# Side-chain changes in a minibinder against Immunity protein 22

The target was Immunity protein 22 from Bacteroidota.

Target sequence: MRTEISHFWFGKFKSEDEYFDFIGEDENYYSEDDIEGKYLSEFAKSQDRNHLDHDFMESGFEDENILFEDKFEKYSYASEWILTAKEKLIQLNQNIEEINTVVFISKDQIKNPVSINNSNFNLLYIGEIEYEI

Starting binder sequence: HRFYIDMPGYIIENESGERYRVVRVLFALPMDPDDPESDDAELLAKVTHRSLTTGSEASFRMPIDDEIPETDEEAEALALEVIADLDFEVIEVQ

The predicted pose of the binder on its target:
Amino acid sequence: MRTEISHFWFGKFKSEDEYFDFIGEDENYYSEDDIEGKYLSEFAKSQDRNHLDHDFMESGFEDENILFEDKFEKYSYASEWILTAKEKLIQLNQNIEEINTVVFISKDQIKNPVSINNSNFNLLYIGEIEYEI
Amino acid sequence: HRFYIDMPGYIIENESGERYRVVRVLFALPMDPDDPESDDAELLAKVTHRSLTTGSEASFRMPIDDEIPETDEEAEALALEVIADLDFEVIEVQ
């Protein structure tokens, strides 16, 4: 049995533009010589990381009106983690029908994952999920 | 240590009948910072696709036991193998 372990966040962004502003790479990240205090993205900054390997990250902004299992089925290995993710969200008293965003990344990329909440969006860390690949 | 190929002419279908346009396929060799001389790293294949139903993009990724492709022809052939291994069927090439 071969498995992966990833950190998972789910949340609701006010708009797709707000989603891209948070998840998207800073245009200046690669163009400056001094990277001290510079972050790849606002998401990376929120997780106390200058850089994250996006090859090991998946994220998306989906239509919240689609059933949870259907809106997130298009991500890698979703059939192996989506029900677990749904159960974790329900245990955390979340309204899964309002969720429009997922982020997940290999466990080794972030040591101390945290949730983010502000006036434009929330992105709730629901924990690690180990799944077959 | 990366190779991209854009494949926008390909339409693929999963077992549920959902259809996607392939956008690009990435092949990347991860580097383990704790063991940079490791020879057991697997090539990551990552297929990015856009749903024909919703327009949203997502990716499928899997480790593969192949060498990184060096030409577009090699990358396209390997990408089609990956797509099949992910249980997608190519139903149209435009």

All structures and effects here were computed, coming from a structure prediction model and its scoring of the interface, and none was confirmed by experiment.

## 1. R61D

The change R61D, in strand 5 of the binder, was inferior by the score to the starting design, which remained the reference (the best design so far). Arg61 had formed salt bridges with target Glu4 and Glu58, a hydrogen bond to Tyr131, and backbone hydrogen bonds to Ser76 and Tyr77. With aspartate, the binder could not be placed reliably. A short, negative side chain probably could not span these partners and would be repelled by both glutamates.

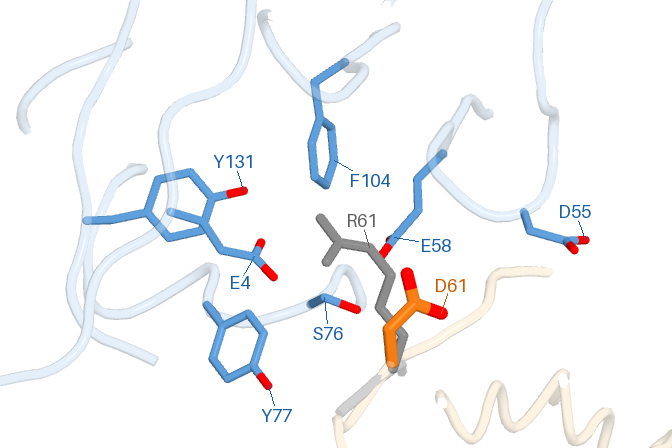
R61D is overlaid on the reference pose, with the old side chain gray, the new one orange, and target residues including Glu4, Glu58 and Tyr131 blue. Only one of the repeated predictions is pictured each time, with dashes for its possible hydrogen bonds; the text follows the consensus of the predictions, so the two can differ.

## 2. S51D

With S51D, in strand 4, the modelled interface improved greatly. The binder's Ser51 had only grazed target Lys74, whereas Asp51 lay against that lysine and formed a salt bridge with it. Turning a marginal contact into a complementary charge pair was the likely source of the gain. This variant became the reference.

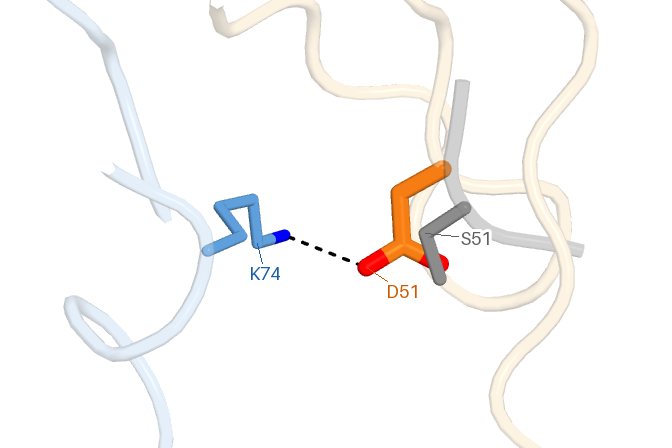
S51D is shown beside target Lys74.

## 3. P63E

P63E, in strand 5, came out far behind in the prediction and was dropped. Binder Pro63 had rested against target Arg2 and Ile133, but the variant gave no dependable binding arrangement. A glutamate near an arginine might look attractive, yet proline also restricts the backbone, and losing its compact ring may have mattered more than any charge pairing.

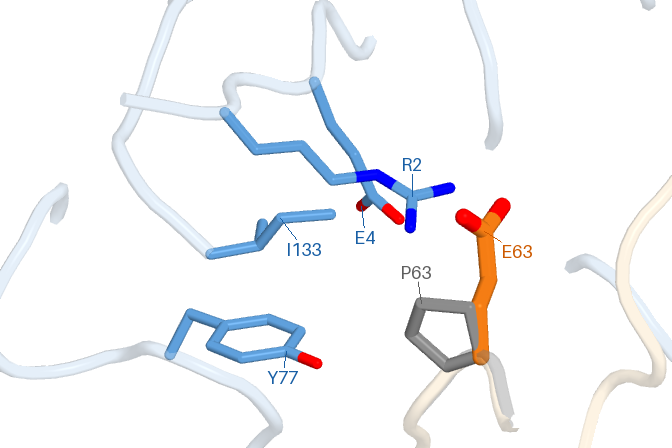
P63E is superimposed on the reference pose, near target Arg2, Glu4, Tyr77 and Ile133.

## 4. F60K

The strand 5 change F60K gave a better predicted binder and joined S51D in the reference. Phe60 had packed against target Lys74 and Tyr75, while Lys60 kept only the Lys74 contact. Elsewhere on the binder, Asp51 lost its packing against Lys74, Thr54 its hydrogen bond to that lysine, and Ser59 its backbone hydrogen bond to target Ser76. These losses did not explain the improvement, although a positive charge may have suited a target that is acidic overall.

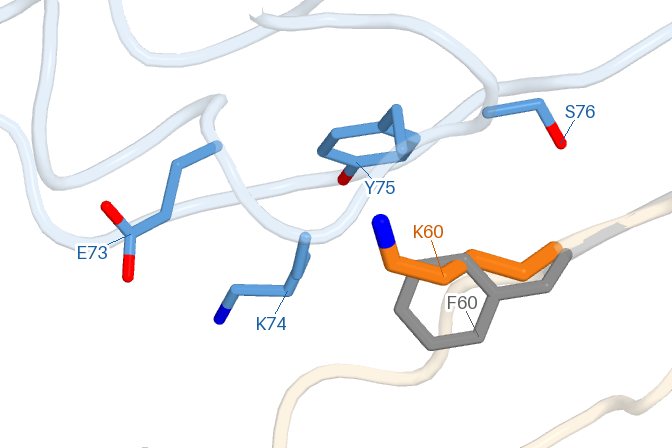
F60K appears with target Glu73, Lys74, Tyr75 and Ser76.

## 5. P30I

The modelled interface deteriorated sharply with P30I, a change in a binder loop. Pro30 had sat against target Phe56, but Ile30 found no consistent partner. Binder Tyr20 and Leu44 also lost their packing against target Lys74 and Asp55, respectively. New contacts, including a salt bridge from binder Arg2 to target Asp53, did not compensate. The proline, which was kept, may have held the loop in a shape that fitted Phe56.

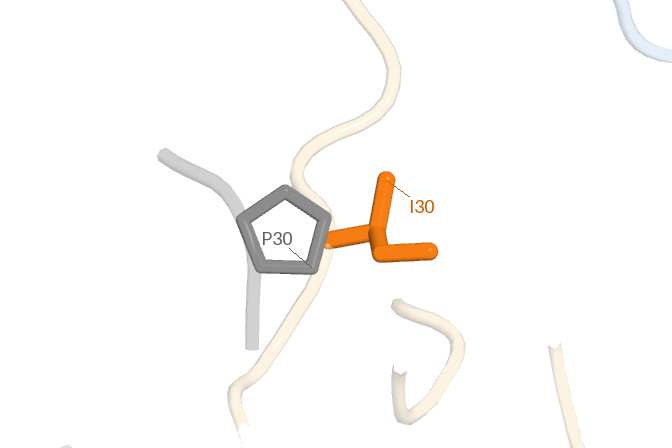
P30I is shown with the earlier binder laid onto the new pose and no target residue near enough to draw.

## 6. D51F

D51F, in strand 4, was far inferior by the score, so Asp51 stayed. The change removed the salt bridge to target Lys74, and the prediction no longer settled on a trustworthy pose. Of serine, aspartate and phenylalanine, only aspartate could complement the lysine's charge, which suggested that this site rewarded charge pairing more than bulk.

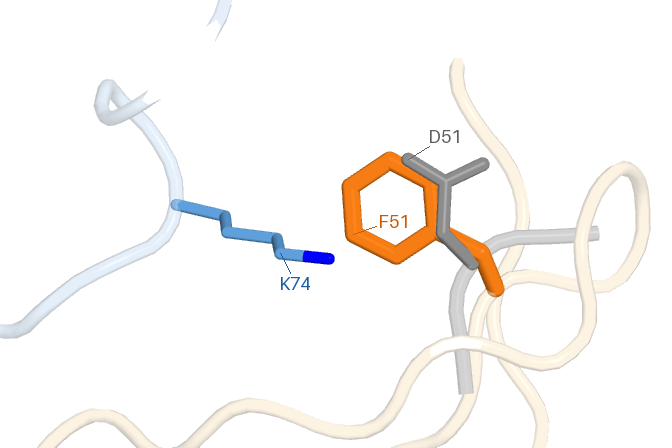
D51F is drawn next to target Lys74.

## 7. E42D

Shortening a binder loop residue through E42D produced a much poorer predicted binder, and the reference stood. Glu42 had formed a salt bridge with target Arg2. Asp42 preserved it and also packed against the arginine, so the contacts offered no clear explanation. Possibly the shorter side chain could reach its partner only at some cost to the surrounding geometry.

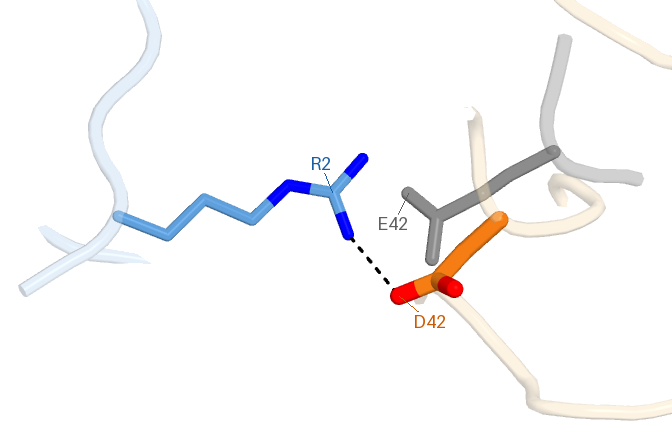
E42D is shown with target Arg2.

## 8. A28F

A28F, in strand 3, fell far behind the reference in the prediction and was set aside. Ala28 had scarcely reached target Asp55, whereas Phe28 pressed against both Asp55 and Phe56. Binder Arg2 gained a salt bridge to target Asp53, but binder Leu44 lost its contact with Asp55. The large ring may have crowded this patch or shielded the aspartate from water, so added contact did not amount to a better fit.

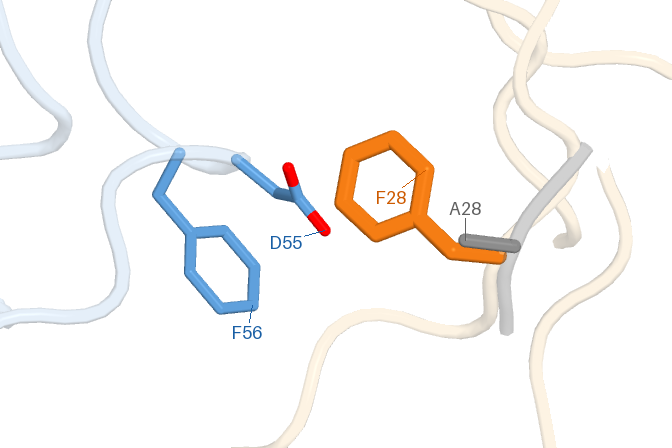
A28F appears alongside target Asp55 and Phe56.

## 9. L44Q

L44Q, in strand 4, was superior by the score and was carried forward with S51D and F60K. Leu44 had leaned on target Asp55, while Gln44 lay against Phe56. Binder Leu26 and Ala28 also gained contact with Phe56, and binder Met31 made a backbone hydrogen bond to target Asp53. In exchange, binder Lys46 lost its hydrogen bonds to the backbone of target His54 and Met57, and binder Ser59 stopped packing against target Glu58.

A polar amide is plausibly a better neighbour for an aspartate than leucine is, and it may have let the binder settle more closely around Phe56.

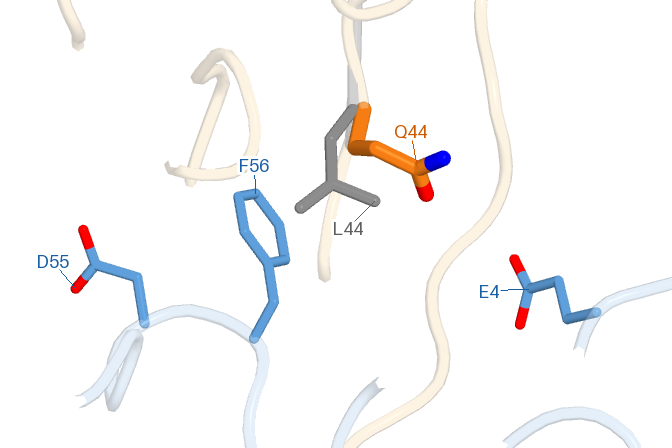
L44Q is shown with target Glu4, Asp55 and Phe56.

## 10. T54D

The loop change T54D made the modelled interface deteriorate severely and was not kept. In the current reference, binder Thr54 was again hydrogen-bonded to target Lys74. Asp54 formed a salt bridge with that lysine, but also brought its negative charge close to target Glu62. Repulsion probably outweighed the attraction, a reason to inspect every neighbour of an added charge.

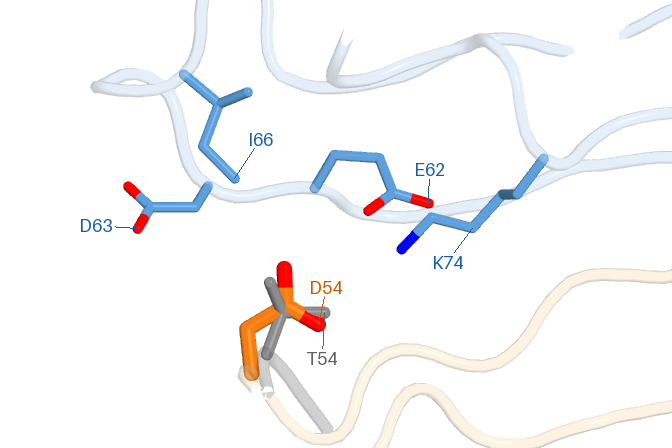
T54D is drawn among target Glu62, Asp63, Ile66 and Lys74.

## 11. T54V

T54V, at the same loop position, came out about level in the prediction, and the reference retained threonine. Valine gave up the hydrogen bond to target Lys74 and only brushed Glu62, Asp63, Ile66 and Lys74. Because valine resembles threonine in shape but lacks its hydroxyl, the result suggested that modest size and neutrality mattered more here than the hydrogen bond.

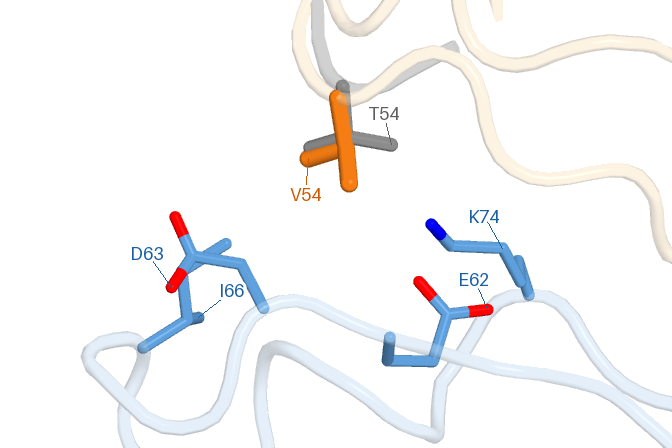
T54V appears with target Glu62, Asp63, Ile66 and Lys74.

## 12. S59R

The variant carrying S59R, in strand 5, was a far poorer predicted binder and was discarded. Arg59 kept the serine's main-chain hydrogen bond with target Ser76, while adding packing against target Glu58 and a hydrogen bond to the backbone of the target's own Ser59. However, binder Leu26 lost contact with target Phe56, and binder Lys60 lost a hydrogen bond to the backbone of target Tyr75. Accommodating the long side chain may have disturbed the fit elsewhere.

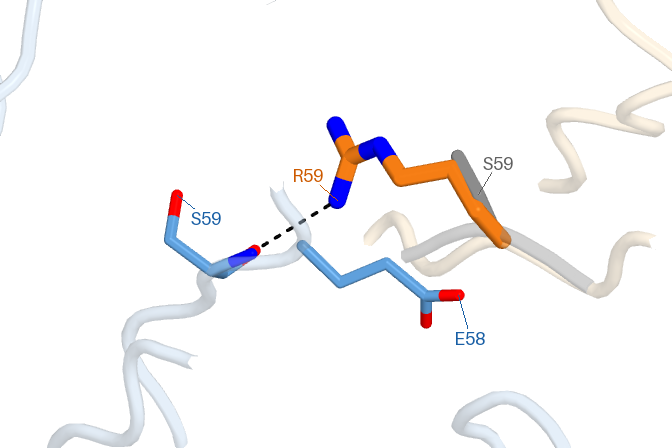
The binder change S59R is shown near target Glu58 and Ser59.

## 13. P30I with Gln44 present

P30I, repeated on the reference that now included L44Q, again proved far inferior by the score. This time Ile30 maintained the loop's contact with target Phe56, but the binder shifted position. Its Tyr20 came away from target Lys74 and its Leu26 from Phe56, while its Arg2 and Glu42 picked up contacts. A hydrophobic side chain touching Phe56 was apparently no substitute for proline's geometry, and Pro30 stayed.

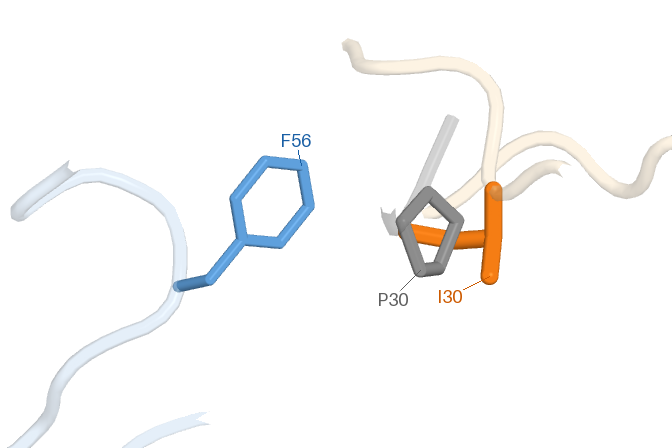
P30I is shown beside target Phe56, with the earlier binder superimposed on the new pose.

## 14. A58G

With A58G, in strand 5, the modelled interface deteriorated, leaving the reference unchanged. Ala58 had nestled against target Lys74 and Tyr75, which glycine hardly touched. The neighbouring binder residues Glu57 and Ser59 gained hydrogen bonds to the target without making up the difference. Alanine's methyl group probably supplied useful packing, and glycine may also have loosened the strand.

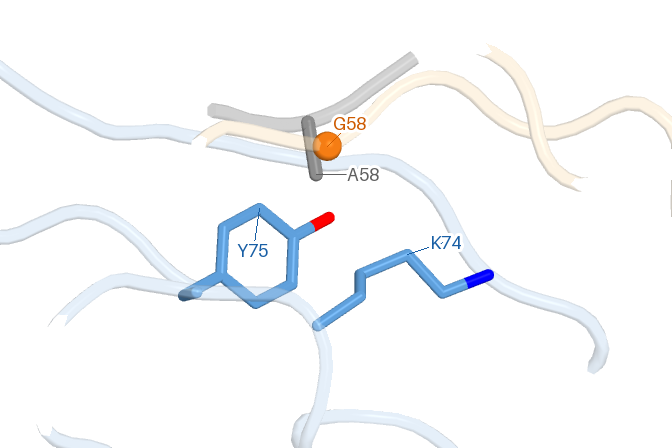
A58G is drawn with target Lys74 and Tyr75.

## 15. T54I

T54I, in the binder loop, came out behind in the prediction and was not adopted. Ile54 traded threonine's hydrogen bond to target Lys74 for packing against Glu62, Asp63 and Ile66, while binder His49 gained a hydrogen bond to the Lys74 backbone. Valine had lost the same threonine bond at no evident cost, so the likelier problem was extra nonpolar bulk against two acidic residues.

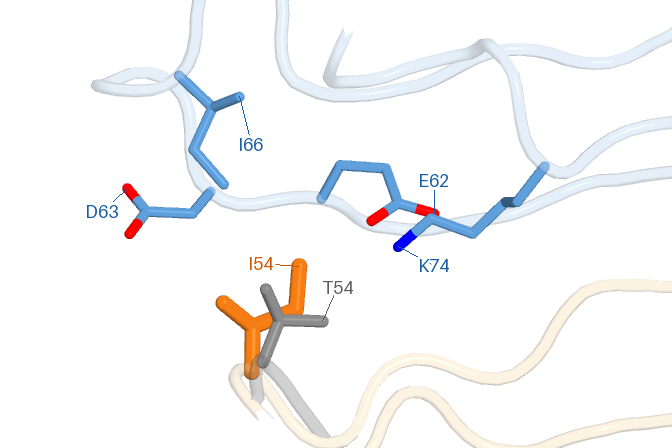
T54I is shown among target Glu62, Asp63, Ile66 and Lys74.

## 16. P63Y

By the score, P63Y in strand 5 was greatly inferior, and the reference held. Pro63 by now made only glancing contact with target Arg2 and Tyr77. Tyr63 packed against target Arg2 and Ile133 and hydrogen-bonded to Glu4. Binder Arg2 and Lys46 also gained interactions, but binder Tyr20, Leu26 and Met31 lost theirs with target Lys74, Phe56 and Asp53, respectively. Together with P63E, this suggested that proline mattered more for its shape than for its direct contacts.

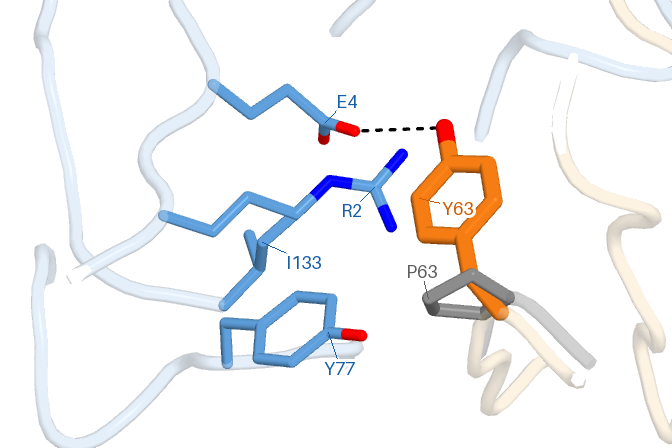
P63Y appears with target Arg2, Glu4, Tyr77 and Ile133.

## 17. P30A

The loop change P30A yielded a much poorer predicted binder and was left out. Like proline, Ala30 lay against target Phe56, but binder Leu26 and Ala28 lost contact with that ring, and binder Met31 lost its backbone hydrogen bond to target Asp53. Binder Lys46 regained its bonds to the backbone of target His54 and Met57, so much of the rearrangement seen with L44Q was undone. With both alanine and isoleucine faring badly, proline's backbone constraint seemed the important feature.

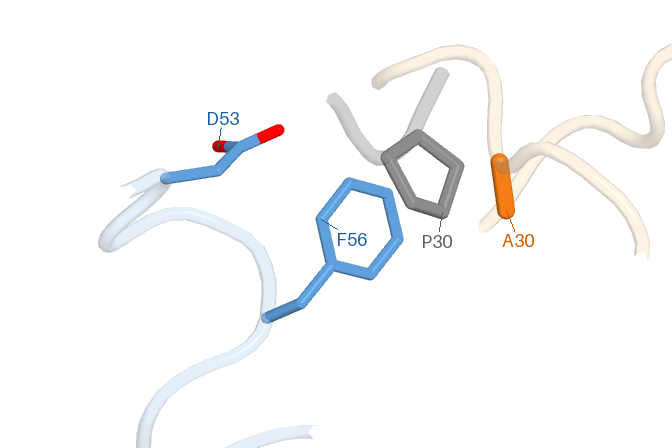
P30A is drawn near target Asp53 and Phe56.

## The highest-ranked design

Variant 9, combining S51D, F60K and L44Q, was the best overall. It came out far ahead of the starting design in the prediction, and its interface was modelled with confidence.

Final binder sequence: HRFYIDMPGYIIENESGERYRVVRVLFALPMDPDDPESDDAELQAKVTHRDLTTGSEASKRMPIDDEIPETDEEAEALALEVIADLDFEVIEVQ

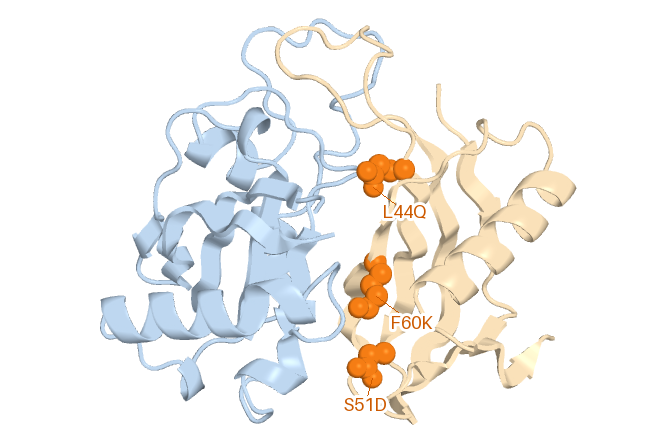
The whole final complex is shown with the target pale blue, the binder pale orange, and the side chains that differ from the start as orange spheres.

## What the predictions favored against this target

The predictions favored well-placed complementary charges: binder Arg61 facing target Glu4 and Glu58, Asp51 facing target Lys74, and Glu42, at glutamate's full length, facing target Arg2. Along binder strand 5, they favored a small Ala58 against target Lys74 and Tyr75, serine over arginine at position 59, where the backbone paired with target Ser76, and lysine over phenylalanine at position 60.

Around target Phe56, the preferred binder surface combined Leu26, a small Ala28, a rigid Pro30 and a polar Gln44. Binder position 54 did best with a compact, uncharged threonine or valine.

The changes to avoid in the binder were replacing Pro30 or Pro63, putting an acid near the target's glutamates at position 54 or 61, adding bulk at 28, 51, 54 or 59, and trimming Ala58 to glycine. Several larger side chains gained contacts of their own and still ranked lower, so the predictions favored preserving the fit of the whole interface over adding contact at a single site.